The surface this binder covers is mostly helical, with flanking loops, and mixes aromatic and aliphatic side chains with polar and charged ones. It belongs to a DUF732 domain-containing protein from Nocardiaceae, and the binder is a nanobody of 112 residues. Every structure here is a prediction, and every outcome is inferred from those structures with nothing measured.

Target sequence: MTTVPPPAPLPPAPPAAGGIDSRSPDRIVADSGERGQRYLAALRVAGIPPTGMDAAEVLYAQGTCEALARGDARSSVLAEFDSVGTAYAQFLPMPADRIAEIYVSTAERTYC

Starting nanobody: EVQLVESGGGLVQAGGSLRLSCVASGIDYRLPYMAWYRQPPGNERDWVATIALRVANYADSVKGRFTVSRDNAKNTLYLQMNSLEPEDTATYYCWDGFFQIWGQGTLVTVSS

Computed backbone of the complex, before any changes:
């Protein structure tokens, strides 16, 4: 029997241990600067609500831009967002493929 | 109901390797934002690694030794732990950022 900590009401705070290679969620958002803020704001305009998961969304943009820069097909990048689209479609009146397209196109426009 | 179940913990000698698994049940799609945490005996829970889609980040204390990955077909998050040290002794927890749920943990003991 293990002790399970209570669920966090917000995304978990990063651990206090932080070297240059351990980027906490708050540091990830902060390091993204104005580019990250424009990306996050553009997501909201496109219909993706604020969820308290800004760090995850910035990481999604980073992954999108890296994949496109190395020559991955855009269809392959979109397929990576299938899980994001499916999860959000549980709560939004928006198809999963539309959600995926919003994430990829917003990153292309504002973050890449 | 979405549940996370960790496995793969056990006793290992310093310098050894283990691979932990976290299986997400109750859904038929991959969770987009997950993490590993650990709680050493008598201490607070520490962040270990995060994966958001394909982008992984690691705490400084484990970078280069631990690798997080996913199985696209099995709703499973892995933590490959190499070059284990006695300081890695802890209960390891899987966490999902979308539903904000925790697994029950799996104990890893590294003997010197």
């Amino acid at each position: 029997m293990t002790t399970v900590p209570p669920p966090a009401p917000l995304p978990p705070a990063p651990p206090a241990a932080g070297g240059i290679d351990s980027r906490s969620p708050d540091r990830i958002v902060a390091d993204s600067g104005e580019r990250g803020q424009r990306y996050l704001a553009a997501l909201r305009v496109a219909g993706i609500p604020p969820t308290g998961m800004d760090a995850a969304e910035v990481l999604y943009a980073q992954g999108t831009c890296e994949a496109l820069a190395r020559g991955d097909a855009r269809s392959s990048v979109l397929a990576e967002f299938d899980s994001v689209g499916t999860a959000y479609a549980q709560f939004l009146p928006m198809p999963a493929d539309r959600i995926a397209e919003i994430y990829v196109s917003t990153a292309e426009r504002t973050y890449c | 109901e979405v549940q996370l179940v960790e496995s793969g913990g056990g006793l290992v000698q310093a310098g050894g390797s283990l691979r932990l698994s976290c299986v997400a049940s109750g859904i038929d799609y991959r969770l987009p934002y997950m993490a590993w945490y650990r709680q050493p005996p008598g201490n607070e829970r520490d962040w270990v690694a995060t994966i958001a889609l394909r982008v992984a980040n690691y705490a400084d204390s484990v970078k280069g030794r631990f690798t997080v990955s996913r199985d696209n077909a099995k709703n499973t998050l892995y933590l490959q732990m190499n070059s284990l040290e006695p300081e890695d002794t802890a209960t390891y927890y899987c966490w999902d950022g979308f539903f904000q749920i925790w697994g029950q943990g799996t104990l890893v003991t590294v003997s010197s």

Numbering runs sequentially along each chain, with no antibody scheme applied. In the starting model, the binder's CDR1 sets Tyr29 against target Thr86, Ala87 and Gln90, Pro32 against target Val84, and Tyr33 against target Met53 and Ala56. CDR2 contributes Ala52, Leu53 and Arg54, while Phe98 of CDR3 meets target Met53, Ala87, Tyr88 and Phe91. Each round is compared with the template, meaning the best design so far.

Round 1 changes leucine 53 to aspartate and arginine 54 to lysine, and predicted affinity rises. Leu53 gives up its packing on target Tyr60, Phe81 and Val84, and the aspartate hydrogen-bonds to target Ser83. Arg54 has a salt bridge to target Glu80 but lies near the like-charged target Arg70; the lysine makes no lasting contact. The binder shifts, gaining hydrogen bonds from Arg30 to target Ser83 and from Asp60 to target Ser22. Neither substitution can be credited separately, and both enter the template.

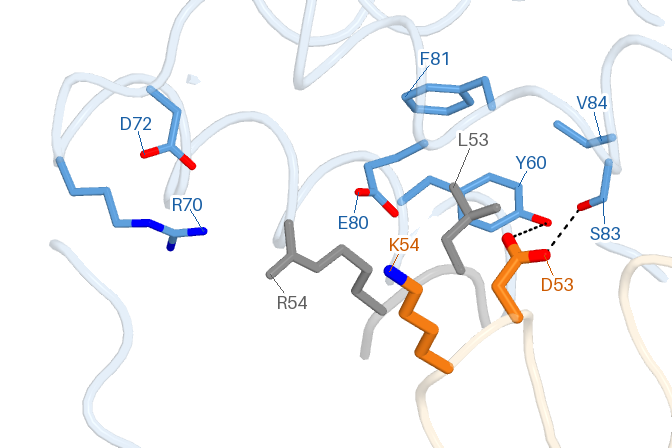
Leucine 53 to aspartate and arginine 54 to lysine, with old side chains gray, new ones orange, and target residues including Tyr60, Glu80 and Ser83 blue. In every panel, a dashed line is a polar contact in that particular model; only those that persist from model to model count as bonds in the text.

In round 2, proline 32 to isoleucine makes the modelled interface deteriorate sharply. The proline rests on target Met53, Val84 and Ala87, whereas the variant cannot be placed reliably. Isoleucine is hydrophobic too, so those contacts do not explain the loss. The template stays.

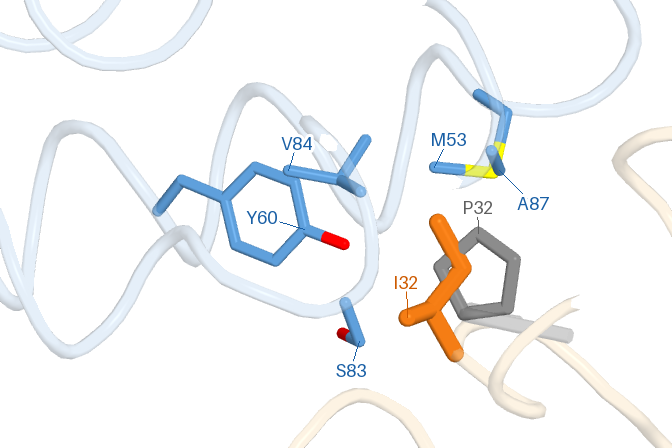
Proline 32 to isoleucine, overlaid on the template pose near target Met53, Val84 and Ala87.

Round 3 combines tyrosine 29 to phenylalanine, proline 32 to isoleucine and asparagine 57 to serine. Predicted affinity falls steeply, and no dependable pose emerges. In the template, Tyr29 lies on target Ala87 and Gln90, and Asn57 on target Asp21. The accompanying substitutions evidently do not rescue Ile32.

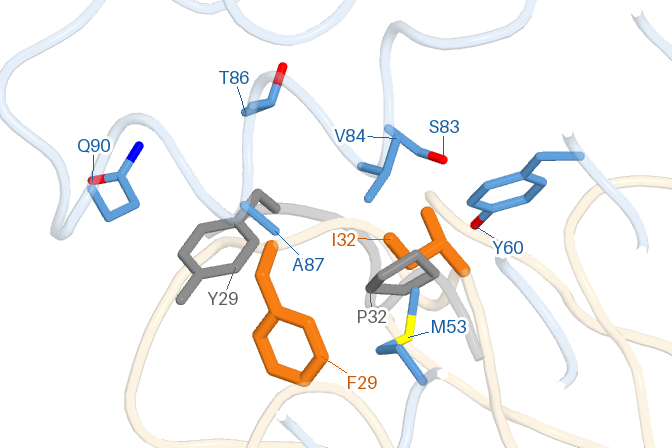
Proline 32 to isoleucine and tyrosine 29 to phenylalanine, overlaid on the template pose near target Val84, Ala87 and Gln90.

Round 4 takes asparagine 57 to valine, and the modelled interaction gets much weaker. The binder's position becomes uncertain. In this template the CDR2 asparagine touches target Asp21, a charged neighbour that plausibly suits an amide better than a hydrocarbon.

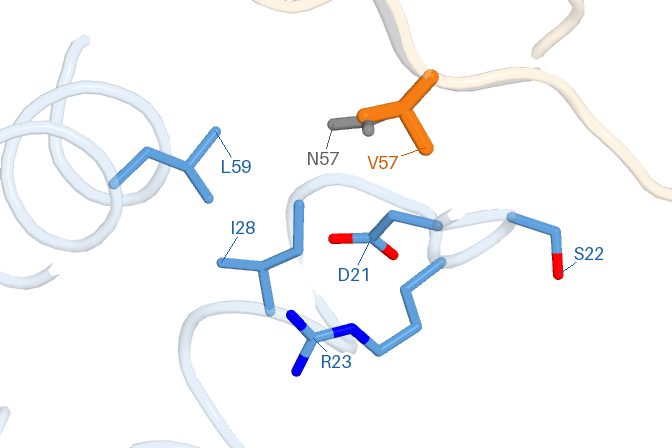
Asparagine 57 to valine, overlaid on the template pose near target Asp21, Arg23 and Leu59.

Tyrosine 29 to phenylalanine, lysine 54 to glycine and phenylalanine 98 to valine make up round 5, which is expected to reduce affinity greatly. No convincing complex forms. Lys54 has no stable partner here, but Phe98 lies against target Ala87, Tyr88 and Phe91. A short valine may cover that patch poorly, although its effect is not isolated.

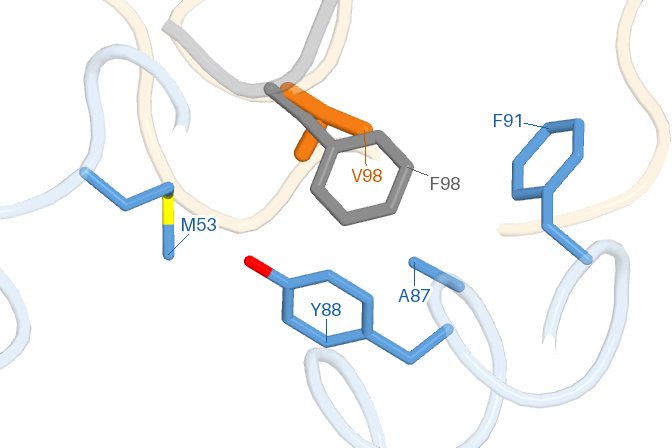
Phenylalanine 98 to valine, overlaid on the template pose near target Ala87, Tyr88 and Phe91.

Round 6 changes tyrosine 29 to proline, tyrosine 58 to asparagine and phenylalanine 98 to leucine, and predicted affinity falls. In a shifted pose, Leu98 keeps target Tyr88 and Phe91 but loses Ala87. Pro29 also leaves target Ala87, touching Thr86 and Gln90. Binder position 58 only grazes the loop around target Asp21, before and after. Thinner coverage of Ala87 may contribute to the decline.

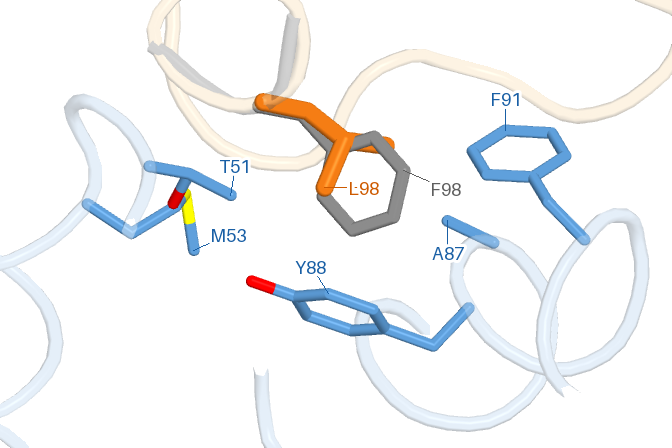
Phenylalanine 98 to leucine near target Ala87, Tyr88 and Phe91, with the old binder overlaid on the new pose.

With proline 32 to tryptophan, alanine 59 to leucine and phenylalanine 98 to valine in round 7, the modelled interface deteriorates severely and yields no trustworthy pose. Binder Ala59 only brushes target Ser22, while the other substitutions alter hydrophobic contacts. Crowding at position 32 and lost aromatic packing at 98 are both possible causes.

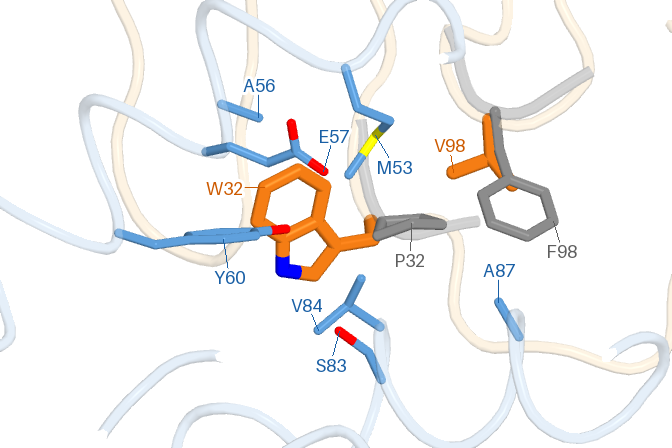
Proline 32 to tryptophan and phenylalanine 98 to valine, overlaid on the template pose near target Met53, Val84 and Ala87.

Round 8 brings arginine 30 to serine, asparagine 57 to glycine and phenylalanine 98 to isoleucine. The modelled interaction gets far weaker, with no reliable placement. The substitutions remove the arginine that hydrogen-bonds to target Ser83, the amide beside target Asp21 and the ring against target Tyr88 and Phe91, so the cost cannot be apportioned.

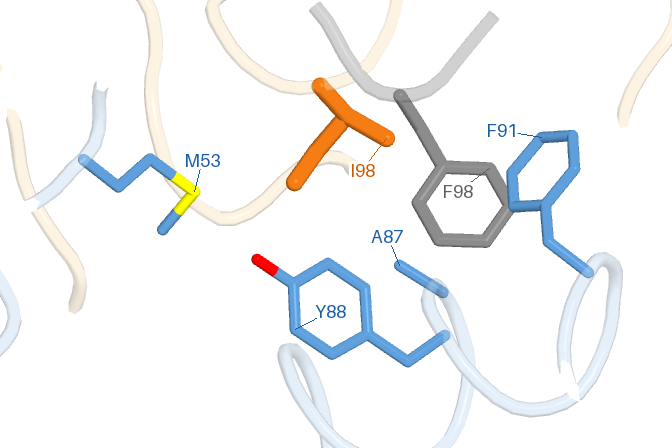
Phenylalanine 98 to isoleucine, with target Met53, Ala87, Tyr88 and Phe91.

Round 9 changes tyrosine 29 to serine, proline 32 to isoleucine and aspartate 53 to leucine, and predicted affinity rises markedly. The pose shifts. Ile32 keeps the proline's contacts, adds target Ser83 and Tyr88, and makes a backbone hydrogen bond to target Tyr60. Unlike proline, isoleucine has a backbone NH available for such bonding. Leu53 trades the aspartate's bond to target Ser83 for packing on Tyr60, Phe81 and Val84, while Ser29 has no persistent contact.

Elsewhere, binder Ala52 regains target Leu59 and Tyr60, Lys54 pairs with target Glu80, and Arg30 loses its bond to target Ser83. Since Ile32 alone fares poorly in round 2, its value seems to depend on the accompanying residues. All three substitutions are carried forward.

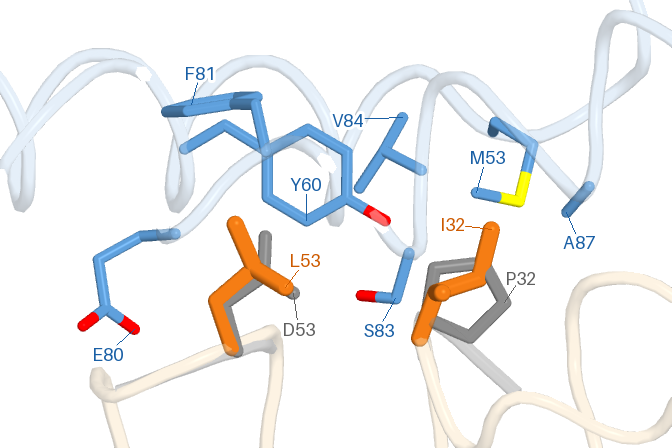
Proline 32 to isoleucine and aspartate 53 to leucine near target Tyr60, Phe81 and Val84, with the old binder overlaid on the new pose.

Round 10 makes isoleucine 32 to leucine, lysine 54 to serine and glycine 97 to aspartate, a set expected to reduce affinity sharply. The complex is no longer modelled with confidence. Serine cannot reproduce the salt bridge to target Glu80, and aspartate adds charge where the glycine skims target Met53. Either could matter, as could the reshaped side chain at 32.

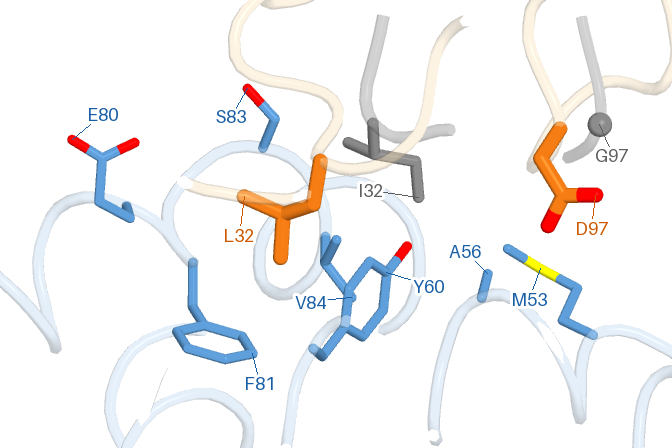
Isoleucine 32 to leucine and glycine 97 to aspartate, with target Met53, Tyr60 and Val84.

Round 11 tests isoleucine 32 to leucine alone, and the modelled interaction gets weaker. Leucine keeps the backbone bond to target Tyr60 and touches Ser83 and Val84, but loses Met53, Ala87 and Tyr88. As the binder moves, Phe98 also parts from target Phe91. These side chains are isomers, which suggests that branching close to the backbone fits this site better.

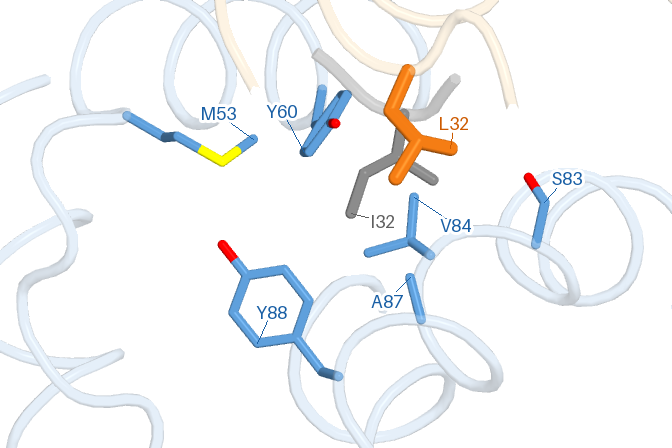
Isoleucine 32 to leucine, with target Met53, Tyr60, Val84 and Tyr88.

Glycine 97 to tyrosine is round 12, and predicted affinity falls a long way. The glycine hardly meets target Met53, yet the variant has no credible pose, so lost contacts explain little. CDR3 may need the space or backbone freedom that glycine provides.

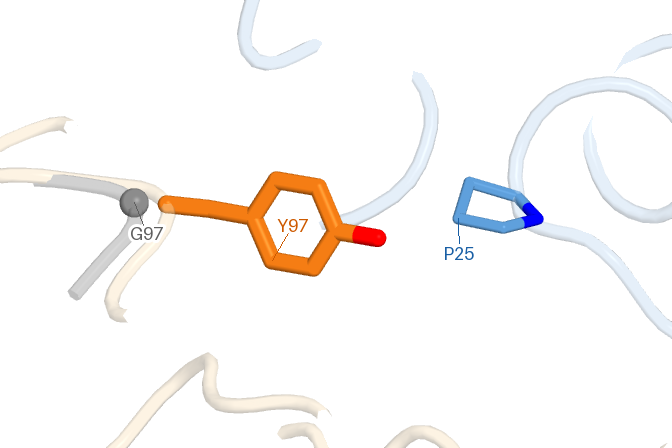
Glycine 97 to tyrosine, with target Pro25.

In round 13, isoleucine 32 to phenylalanine, alanine 59 to valine and phenylalanine 98 to tryptophan make the modelled interface deteriorate. In the shifted pose, Trp98 retains the phenylalanine's partners, and Val59 loses a marginal touch on target Asp21. Phe32 lies on target Ser83, Val84 and Ala87 but lacks Met53, Tyr88 and the backbone bond to Tyr60. That makes position 32 a likely, though unproven, cause.

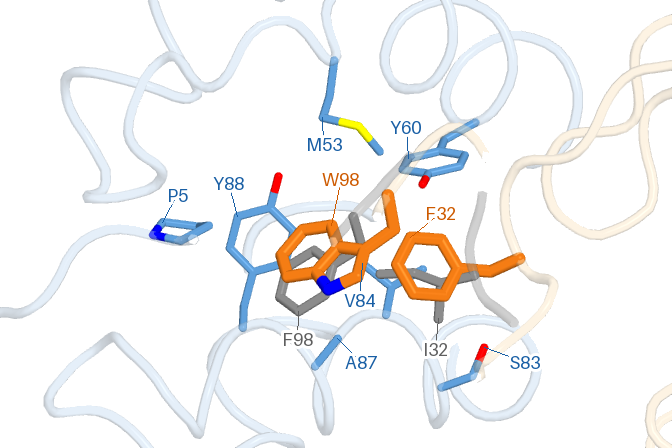
Isoleucine 32 to phenylalanine and phenylalanine 98 to tryptophan, with target Met53, Tyr60, Val84 and Tyr88.

Round 14 pairs aspartate 28 to serine with leucine 53 to methionine and is expected to reduce affinity. Ser28 gains a backbone hydrogen bond to target Gln90, which the aspartate only skims, and Met53 of the binder keeps target Tyr60, Phe81 and Val84. The pose moves, however, and binder Ala52 loses target Tyr60. The flexible methionine may seat CDR2 less well, but the contacts leave this open.

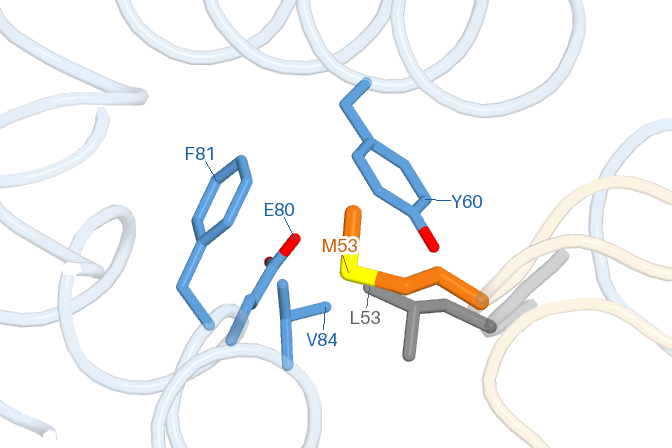
Leucine 53 to methionine near target Tyr60, Phe81 and Val84, with the old binder overlaid on the new pose.

Round 15 changes arginine 30 to leucine, isoleucine 32 to tryptophan and valine 55 to histidine. The modelled interaction gets much weaker, and the binder finds no clear position. In the template, Arg30 lies along target Thr86 and Ala87, and Val55 against target Leu59. As in round 7, tryptophan may be too bulky at 32, but it is not tested alone.

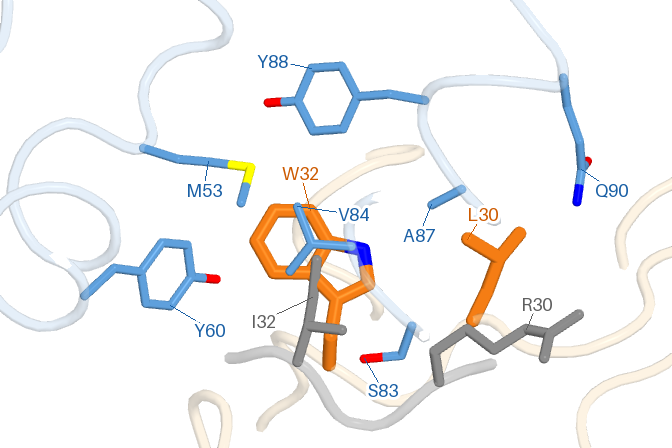
Isoleucine 32 to tryptophan and arginine 30 to leucine, with target Tyr60, Val84 and Ala87.

With lysine 54 to glycine in round 16, predicted affinity drops steeply and the pose becomes unreliable. Glycine removes both the packing against target Glu80 and the salt bridge to it, and may also loosen CDR2. This single substitution suggests that the long, basic side chain matters in this template.

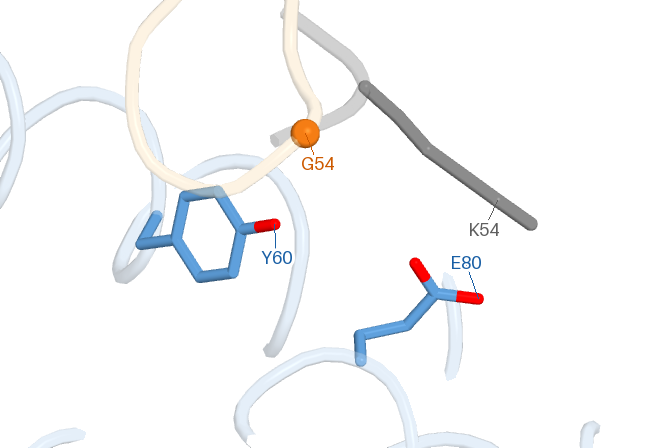
Lysine 54 to glycine, with target Tyr60 and Glu80.

Round 17 returns to asparagine 57 to valine, and the modelled interface improves. The asparagine touches target Arg23; after a shift in pose, the valine rests on target Leu59 alongside binder Ala52 and Val55. Reaching a hydrophobic partner probably explains the contrast with round 4, where the template holds this position beside target Asp21. The substitution is kept.

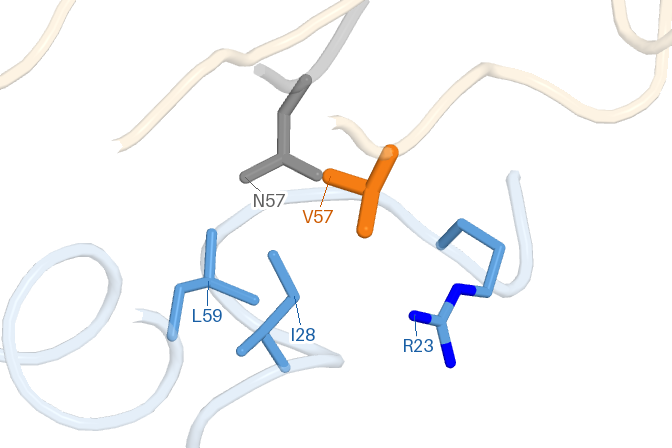
Asparagine 57 to valine, with target Arg23, Ile28 and Leu59.

This design is the best overall, with a confidently modelled interface and much higher predicted affinity than the start. It carries tyrosine 29 to serine, proline 32 to isoleucine, arginine 54 to lysine and asparagine 57 to valine, with Leu53 restored.

Final nanobody: EVQLVESGGGLVQAGGSLRLSCVASGIDSRLIYMAWYRQPPGNERDWVATIALKVAVYADSVKGRFTVSRDNAKNTLYLQMNSLEPEDTATYYCWDGFFQIWGQGTLVTVSS

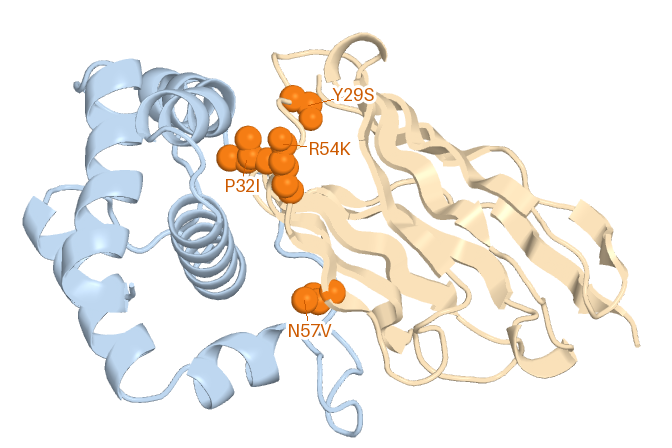
The whole final complex, with the target pale blue, the binder pale orange and side chains that differ from the start as orange spheres.

For this target, the predictions favor hydrophobic coverage of the helices with a salt bridge alongside. Binder position 32 is best served by isoleucine, against target Met53, Ser83 and Val84 and with a backbone bond to Tyr60, in the company of Ser29 and Leu53. That leucine covers target Tyr60, Phe81 and Val84, while a basic residue at binder position 54 meets target Glu80. Small hydrophobic residues at binder positions 52, 55 and 57 surround target Leu59, and an aromatic ring at 98 spans target Met53, Ala87, Tyr88 and Phe91.

In this setting the models disfavor leucine at binder position 32, glycine at 54 and tyrosine at 97. Aromatics at 32 and aliphatic residues at 98 also look unpromising, though they appear only in combinations. These preferences depend on context, since Ile32 and Val57 each lower predicted affinity in one template and still belong to the best design.